Target, the DUF4224 domain-containing protein from Herbaspirillum: MFLNDEELFELTGKQRASSQQKALNQMGITFRVRADGKTLVLKETIHQLFSEKPPSTPKREFKMNLEKAK

Starting antibody Fv, numbered sequentially along each chain: VH: EVQLVESGGGLVQPGGSLRLSCAASGFTLKNYAMHWVRQAPGKGLEWVASILRKIDVTYYADSVKGRFTISADTSKNTAYLQMNSLRAEDTAVYYCARRSDRKDPNALAYWGQGTLVTVSS VL: DIQMTQSPSSLSASVGDRVTITCRASQSIDDDLAWYQQKPGKAPKLLIYSASNLASGVPSRFSGSRSGTDFTLTISSLQPEDFATYYCQQNFIFIRFTFGQGTKVEIK

Predicted structure:
Amino acid sequence: MFLNDEELFELTGKQRASSQQKALNQMGITFRVRADGKTLVLKETIHQLFSEKPPSTPKREFKMNLEKAK
Amino acid sequence: EVQLVESGGGLVQPGGSLRLSCAASGFTLKNYAMHWVRQAPGKGLEWVASILRKIDVTYYADSVKGRFTISADTSKNTAYLQMNSLRAEDTAVYYCARRSDRKDPNALAYWGQGTLVTVSS
Amino acid sequence: DIQMTQSPSSLSASVGDRVTITCRASQSIDDDLAWYQQKPGKAPKLLIYSASNLASGVPSRFSGSRSGTDFTLTISSLQPEDFATYYCQQNFIFIRFTFGQGTKVEIK
Repeated sequence: MFLNDEELFELTGKQRASSQQKALNQMGITFRVRADGKTLVLKETIHQLFSEKPPSTPKREFKMNLEKAK
Repeated sequence: EVQLVESGGGLVQPGGSLRLSCAASGFTLKNYAMHWVRQAPGKGLEWVASILRKIDVTYYADSVKGRFTISADTSKNTAYLQMNSLRAEDTAVYYCARRSDRKDPNALAYWGQGTLVTVSS
Repeated sequence: DIQMTQSPSSLSASVGDRVTITCRASQSIDDDLAWYQQKPGKAPKLLIYSASNLASGVPSRFSGSRSGTDFTLTISSLQPEDFATYYCQQNFIFIRFTFGQGTKVEIK
């Protein structure tokens, strides 16, 4: 399941998709971008991340996924 | 009117435990992320722990991870910080804080008055 | 983590002086910076959010600005009630909140 709008706002503090994606990238959190530009983050990704150490600096491969998540 | 009131601080020996409470009024705790921030005597502010209520996750500073547990009880509209294996460096005033409304959700607009924890032999 | 380097660590000023405090972020945080005022024995009080917006009830002599990763809090004409310690806080990423070390503003 993906985060809903309220959960995504709680996580990123942002309502605009581009701002959300910038924040998620800085957090090192994996996300996908839907064809209409909506930010998609799996709940499982978040719960797994918060059960382990916080993420470090995002890797380059991670940023390559930001342009299209189809 | 939003208010936060911390309690449960006191003097404890190293290795001991305390549970801090943050009683909330004027808003429903369930709807807001809550934070603990501490300040050692004469020192600056240090974030300690957060609970995100909508996603339902907790997150901790490295200095307290494994020893402290943040939680919330919706029926009592109260957040908690369980502190175990206390060390002298945990001596501080502990504040609970709530984010601002939707305009700036990450700025801490509301703070309690703090509760002093002293960890000393 | 995002480091916030705040300067100066302390300053002495007279009522009526223009006071400038700076905070530098170790990486881009957009405008996601807050300023807090703390008086002895009191909790911090939010002054500025989103780099430049005054919080409710804050006097207009306080202002905030950003140039890249450099952020400035300005008090245009220092008043007696402004003698306090000031902290910046990056809040770009909630799970990595960091505060500057503080700037103590004292009476000359």

All structures and binding effects here are computed predictions, not measurements.

## Variant 1

What does VH D56G + VL I93T do?

Prediction: Computed binding goes up. VH Gly56 only grazes target His47, as the aspartate did, and VL Thr93 keeps the isoleucine's contacts with target Gln26 and Met27. Nearby, VH Val57 gains target Ile46 and VL Ile95 gains target Met27, perhaps because the smaller residues let the loops settle. This variant becomes the parent.

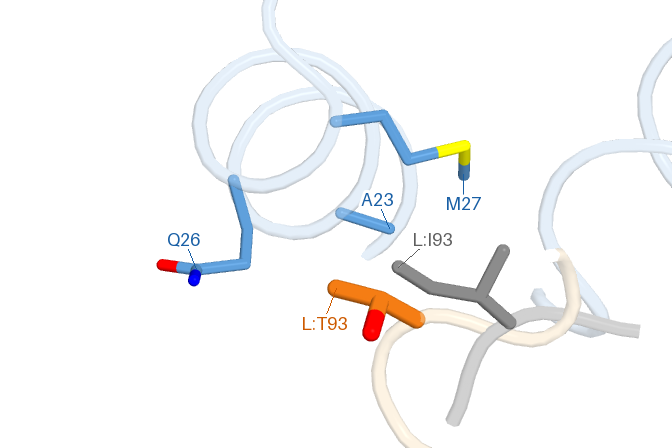
VL I93T, old side chain gray and new orange, beside target Ala23, Gln26 and Met27 in blue. In every panel, a dashed line is a polar contact in that particular model; a bond that most other predictions lack is treated as absent in the text.

## Variant 2

How does VH A33T + P105I fare?

Prediction: The predicted effect is positive. VH Thr33 supplies a hydroxyl and hydrogen-bonds to target Glu10, which alanine hardly reached. VH Ile105 loses the proline's faint contact with target Lys14. The pose shifts, adding VH packing against target Leu3, Phe9 and Gly13. Both changes are kept.

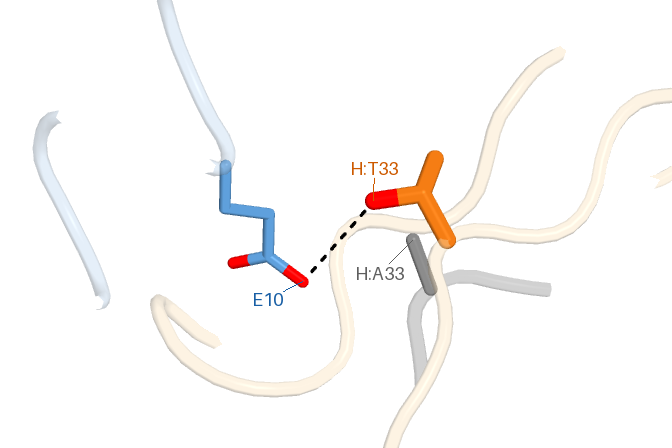
VH A33T beside target Glu10.

## Variant 3

What follows from VH I55K + V57M?

Prediction: Computed binding goes down sharply, and the antibody cannot be placed reliably. In the parent, VH Ile55 and Val57 cover a hydrophobic patch including target Leu3, Leu11, Ile46 and Phe50. Burying lysine's charge there is probably costly, though methionine may also fit poorly. The parent stays.

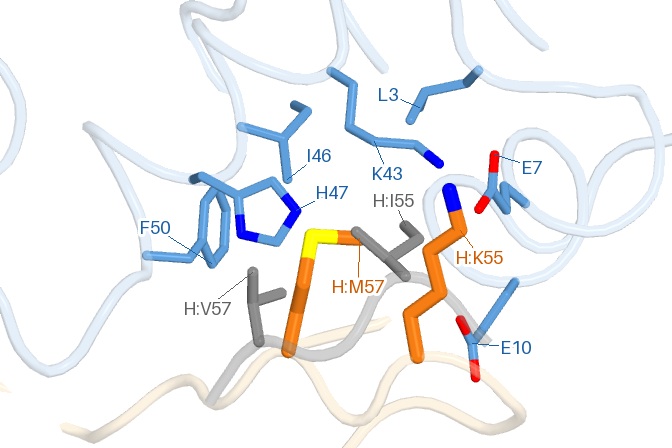
VH I55K + V57M laid onto the parent's pose, near target Leu3, Ile46, His47 and Phe50.

## Variant 4

What about VH T33Y + VL I95W?

Prediction: The predicted effect is strongly negative. VH Tyr33 trades the hydrogen bond to target Glu10 for one to the target Leu11 backbone, and VL Trp95 leaves target Phe50 for Ala23 and Gln26. The pose shifts, possibly to fit the large rings, and two VH backbone bonds to target Glu10 disappear. Neither change is kept.

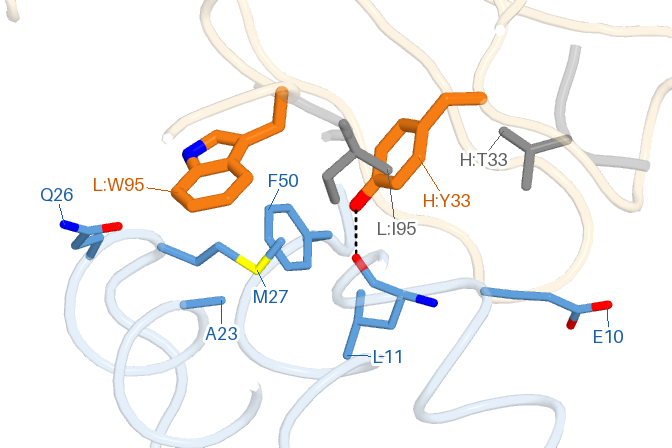
VH T33Y + VL I95W with target Glu10, Leu11, Met27 and Phe50.

## Variant 5

What comes of VH R102N + D104S + N106P + VL F94G?

Prediction: Computed binding goes up. Where phenylalanine only brushed target Thr12, VL Gly94 makes a backbone-to-backbone hydrogen bond, and VL Asn91 and Phe92 gain backbone bonds to target Lys14. Glycine plausibly lets the loop approach more closely, although its effect is not isolated. VH position 102 stays out of steady contact, VH Ser104 grazes target Gln15, and VH Pro106 loosens the packing against target Gly13. All four changes enter the parent.

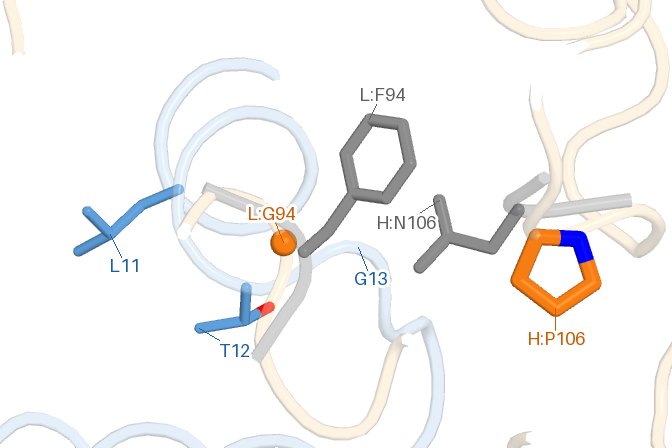
VL F94G + VH N106P with target Leu11, Thr12 and Gly13.

## Variant 6

How does VH T58I + K103R compare with the parent?

Prediction: Its predicted effect is negative. VH Ile58 skims target Phe50, as threonine did. VH Arg103 keeps the lysine's contact with target Phe9 but loses Gln15, and the pose shifts. These small contact differences leave the cause unclear. The parent stays.

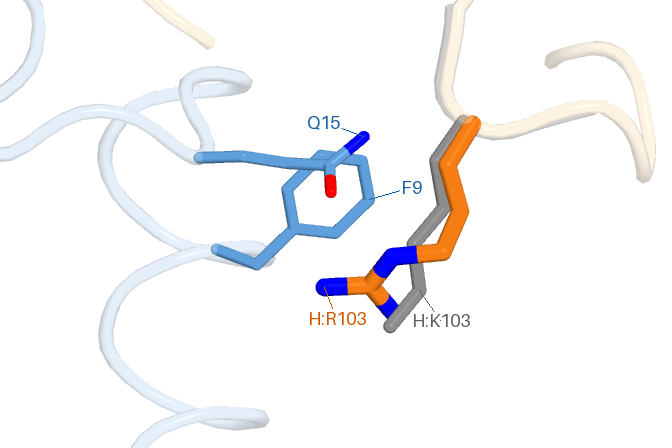
VH K103R near target Phe9 and Gln15, with the parent laid onto the new pose.

## Variant 7

And VH K103R + VL A55L?

Prediction: Computed binding is essentially unchanged. VH Arg103 exchanges packing against target Gln15 for a salt bridge to target Glu6, while VH Ile55 loses target Ile46, so gains and losses may cancel. VL position 55 remains off the interface. Neither change is kept.

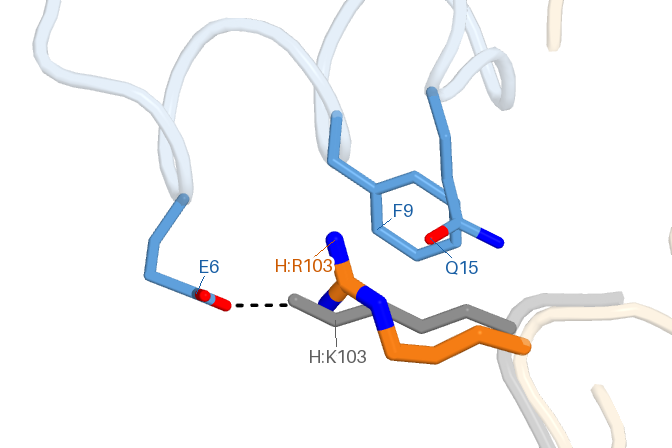
VH K103R with target Glu6, Phe9 and Gln15.

## Variant 8

What happens with VH Y59W + P106F?

Prediction: Computed binding goes far down. VH Trp59 meets target Met27 instead of Phe50, and VH Phe106 spreads over target Phe9, Glu10 and Gly13. The added bulk seems to displace CDR-H2, as VH Arg53 and Lys54 lose their backbone bonds to target Glu10. The parent stands.

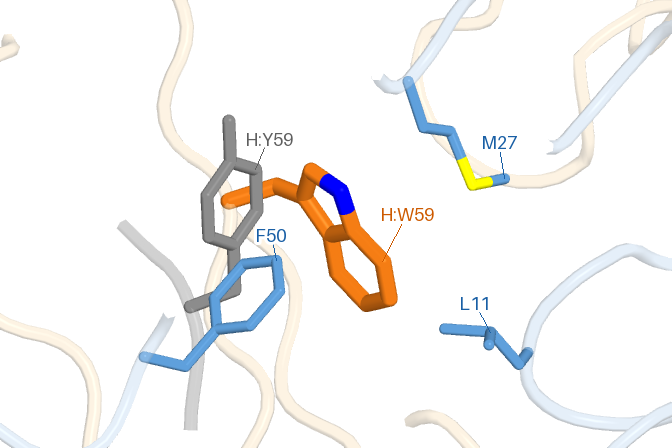
VH Y59W with target Leu11, Met27 and Phe50.

## Variant 9

What is the effect of VH K103P + VL G94I?

Prediction: A large negative effect is predicted. VL Ile94 touches target Gly13, but the three VL backbone bonds to target Thr12 and Lys14 vanish. Phenylalanine here lacked them too, suggesting that they need glycine's small size or flexibility. VH Pro103 also gives up target Gln15. Both changes are dropped.

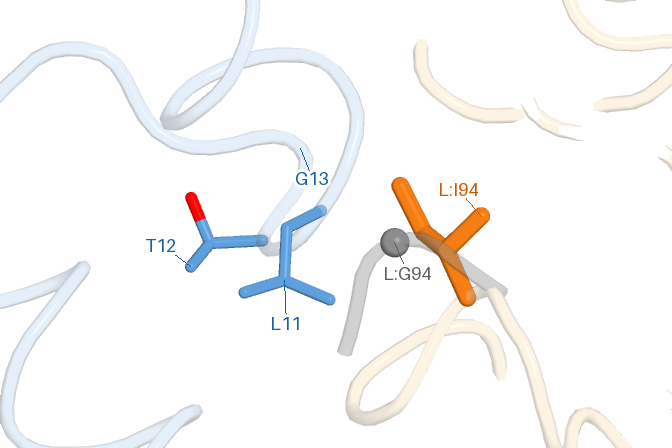
VL G94I with target Leu11, Thr12 and Gly13.

## Variant 10

How does VH K54F + S104L + VL T93P + I95R fare?

Prediction: Computed binding goes down steeply, with no dependable model of the complex. Arginine puts a charge where VL Ile95 met target Phe50, and proline may distort CDR-L3 beside target Gln26. Phenylalanine removes VH Lys54's charge near target Glu6 and Glu10, while VH Ser104 had little contact to lose. No single cause can be assigned, and the parent stays.

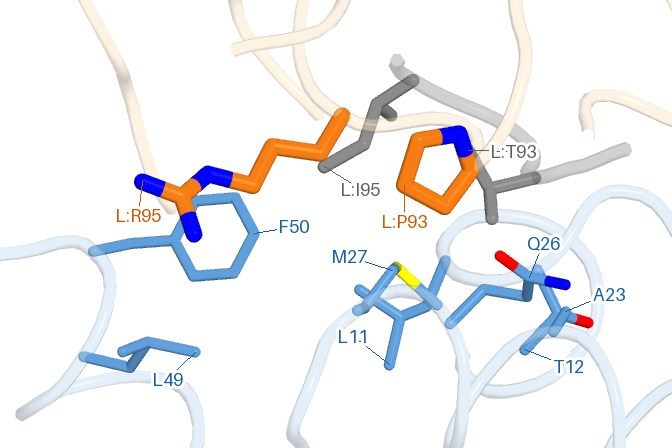
VL T93P + I95R near target Ala23, Gln26, Met27 and Phe50.

## Variant 11

What does VH L52H + K103L do?

Prediction: The predicted effect is strongly negative, and the pose becomes uncertain. VH Leu52 lay against target Glu10 and Leu11, where a polar ring may fit badly. Replacing VH Lys103, which rested on target Phe9 and Gln15, may contribute. Neither change is kept.

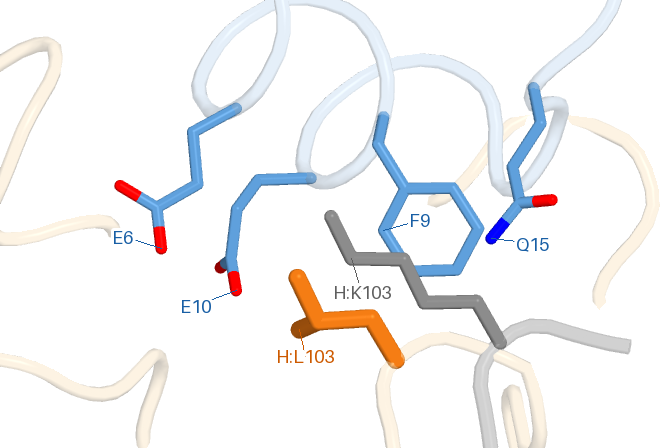
VH K103L with target Glu6, Phe9, Glu10 and Gln15.

## Variant 12

What about VH I55F + G56D?

Prediction: Computed binding goes down by a wide margin. VH Phe55 covers the same residues as isoleucine but loses its backbone bonds to target Glu10 and His47, so hydrophobicity alone appears insufficient. VH Asp56 makes no lasting contact, VH Val57 loses target His47, and VL Ile95 loses target Phe50. The parent remains.

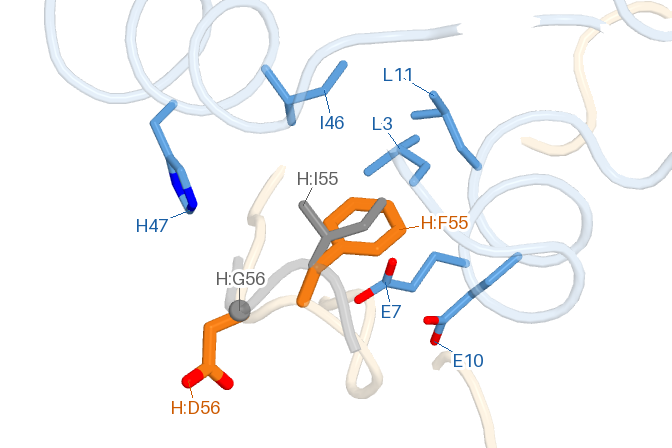
VH I55F + G56D with target Leu3, Glu10, Leu11 and His47.

## Variant 13

What follows from VH L52F + VL R96V?

Prediction: The predicted effect is negative. VH Phe52 keeps target Glu10 but loses Leu11, and the shorter VL Val96 no longer reaches target Met27. VH Ile55 also leaves target Leu3. A new salt bridge from VH Lys54 to target Glu6 apparently cannot compensate. Both changes are dropped.

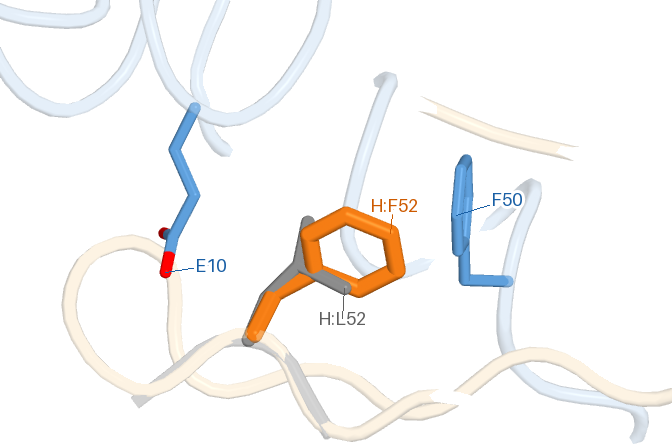
VH L52F near target Glu10 and Phe50, with the parent laid onto the new pose.

## Variant 14

What happens with VH T33H + V57A?

Prediction: Computed binding goes down sharply, and no trustworthy pose emerges. Histidine may be too large to reproduce VH Thr33's bond to target Glu10, and alanine too small to replace VH Val57 against target Ile46, His47 and Phe50. The parent stays.

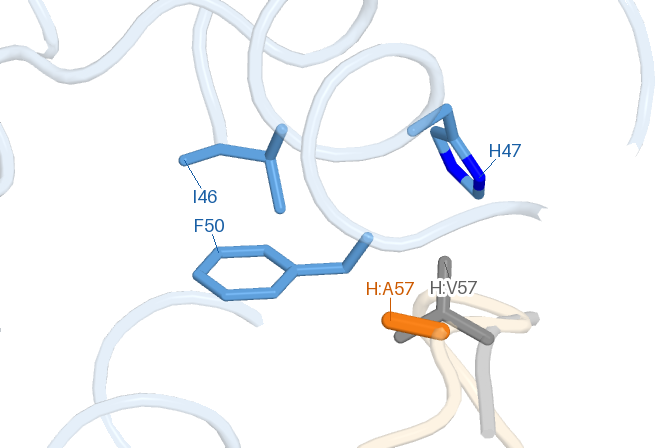
VH V57A with target Ile46, His47 and Phe50.

## Variant 15

How does VH K54Y + VL N91W compare?

Prediction: A negative effect is predicted. VH Tyr54 keeps the lysine's contacts and adds target Glu7, but removes a positive charge that probably suits these glutamates. VL Trp91 loses the asparagine's backbone bond to target Lys14. Neither change is kept.

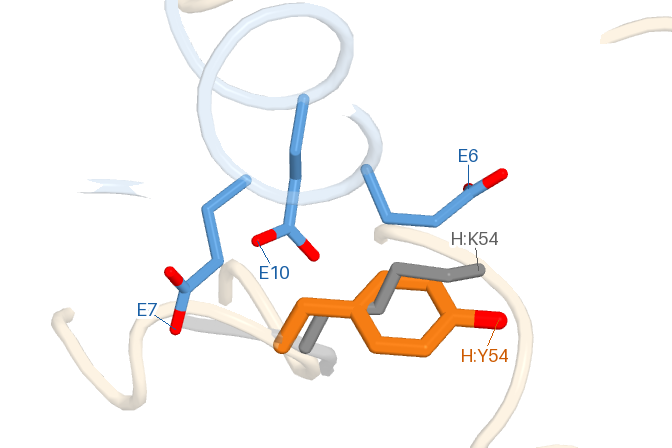
VH K54Y with target Glu6, Glu7 and Glu10.

## Variant 16

What comes of VH S104K + VL Q27K + F92L + I95R?

Prediction: Computed binding goes down. VL Lys27 loses the hydrogen bond to target Gln26, VL Leu92 lets go of target Lys14 and Lys22, and VL Arg95 leaves target Phe50. VH position 104 still only grazes target Gln15, so the VL losses are the likelier cause. The parent stands.

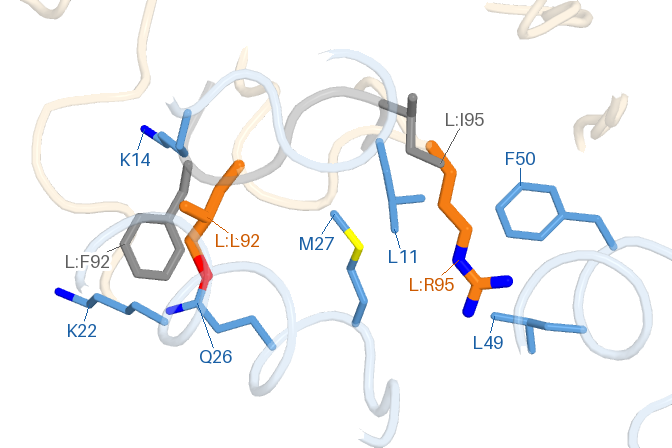
VL F92L + I95R with target Lys14, Lys22, Gln26 and Phe50.

## Variant 17

What does VH L52Y + R53Q + G56T + VL Q27F do?

Prediction: The predicted effect is strongly negative. In a shifted pose, VH Tyr52 swaps target Leu11 for Glu7, VH Thr56 brushes target Phe50, and VH Gln53 and Lys54 lose their backbone bonds to target Glu10. VL Phe27 cannot form glutamine's hydrogen bond to target Gln26. All four changes are dropped.

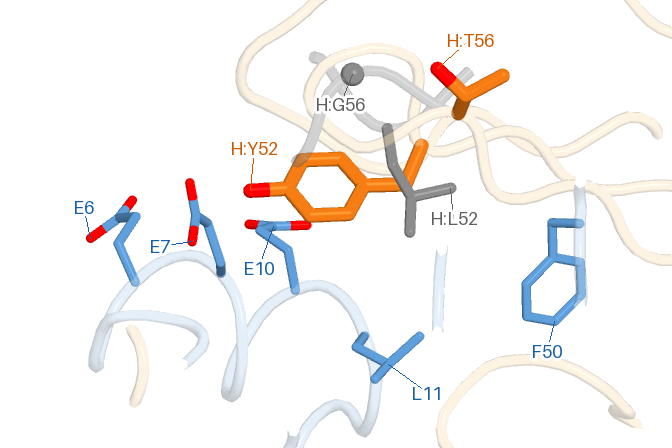
VH L52Y + G56T with target Glu7, Glu10, Leu11 and Phe50.

## Variant 18

How does VH L52F + VL I95V fare?

Prediction: Computed binding goes down. VL Val95 keeps target Phe50 and adds Met27, while VH Phe52 exchanges target Leu11 for Phe50. As in variant 13, VH Ile55 loses target Leu3, suggesting that the ring unsettles CDR-H2. The parent stays.

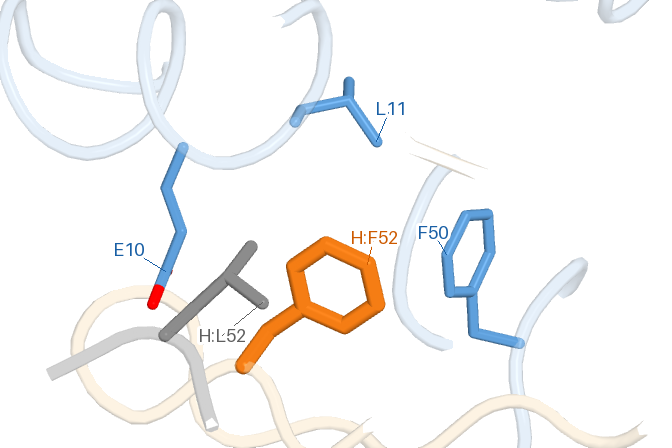
VH L52F with target Glu10, Leu11 and Phe50.

## What does this target want from a binder?

Variant 5 is the best design, with computed binding far above the start. It carries VH A33T + D56G + R102N + D104S + P105I + N106P and VL I93T + F94G.

Its sequence: VH: EVQLVESGGGLVQPGGSLRLSCAASGFTLKNYTMHWVRQAPGKGLEWVASILRKIGVTYYADSVKGRFTISADTSKNTAYLQMNSLRAEDTAVYYCARRSDNKSIPALAYWGQGTLVTVSS VL: DIQMTQSPSSLSASVGDRVTITCRASQSIDDDLAWYQQKPGKAPKLLIYSASNLASGVPSRFSGSRSGTDFTLTISSLQPEDFATYYCQQNFTGIRFTFGQGTKVEIK

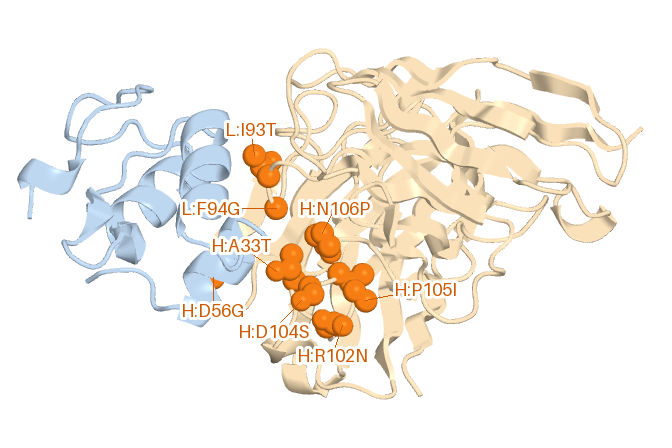
The final complex, with the target pale blue, the binder pale orange and side chains changed from the start as orange spheres.

The predictions favor surrounding target Glu10 with hydrogen bonds, from a small polar VH Thr33 and the backbone of VH residues 53 to 55. They favor aliphatic side chains at VH Leu52, Ile55 and Val57 and VL Ile95, which join VH Tyr59 over the hydrophobic patch around target Leu11, Ile46 and Phe50.

They also favor VL Gly94, with CDR-L3 backbone bonds to target Thr12 and Lys14, and a hydrogen-bonding VL Gln27 beside target Gln26. Charges are complementary: VH Lys54 lies by the target's glutamates, and VL Asp30 and Asp32, never varied, pair with target Lys22 and Lys14.

They disfavor positive charges on the hydrophobic patch and larger rings at VH 33, 52, 55 and 59 or VL 91 and 95, especially where new packing costs backbone hydrogen bonds. Because every variant combines changes, these single-position preferences remain inferences.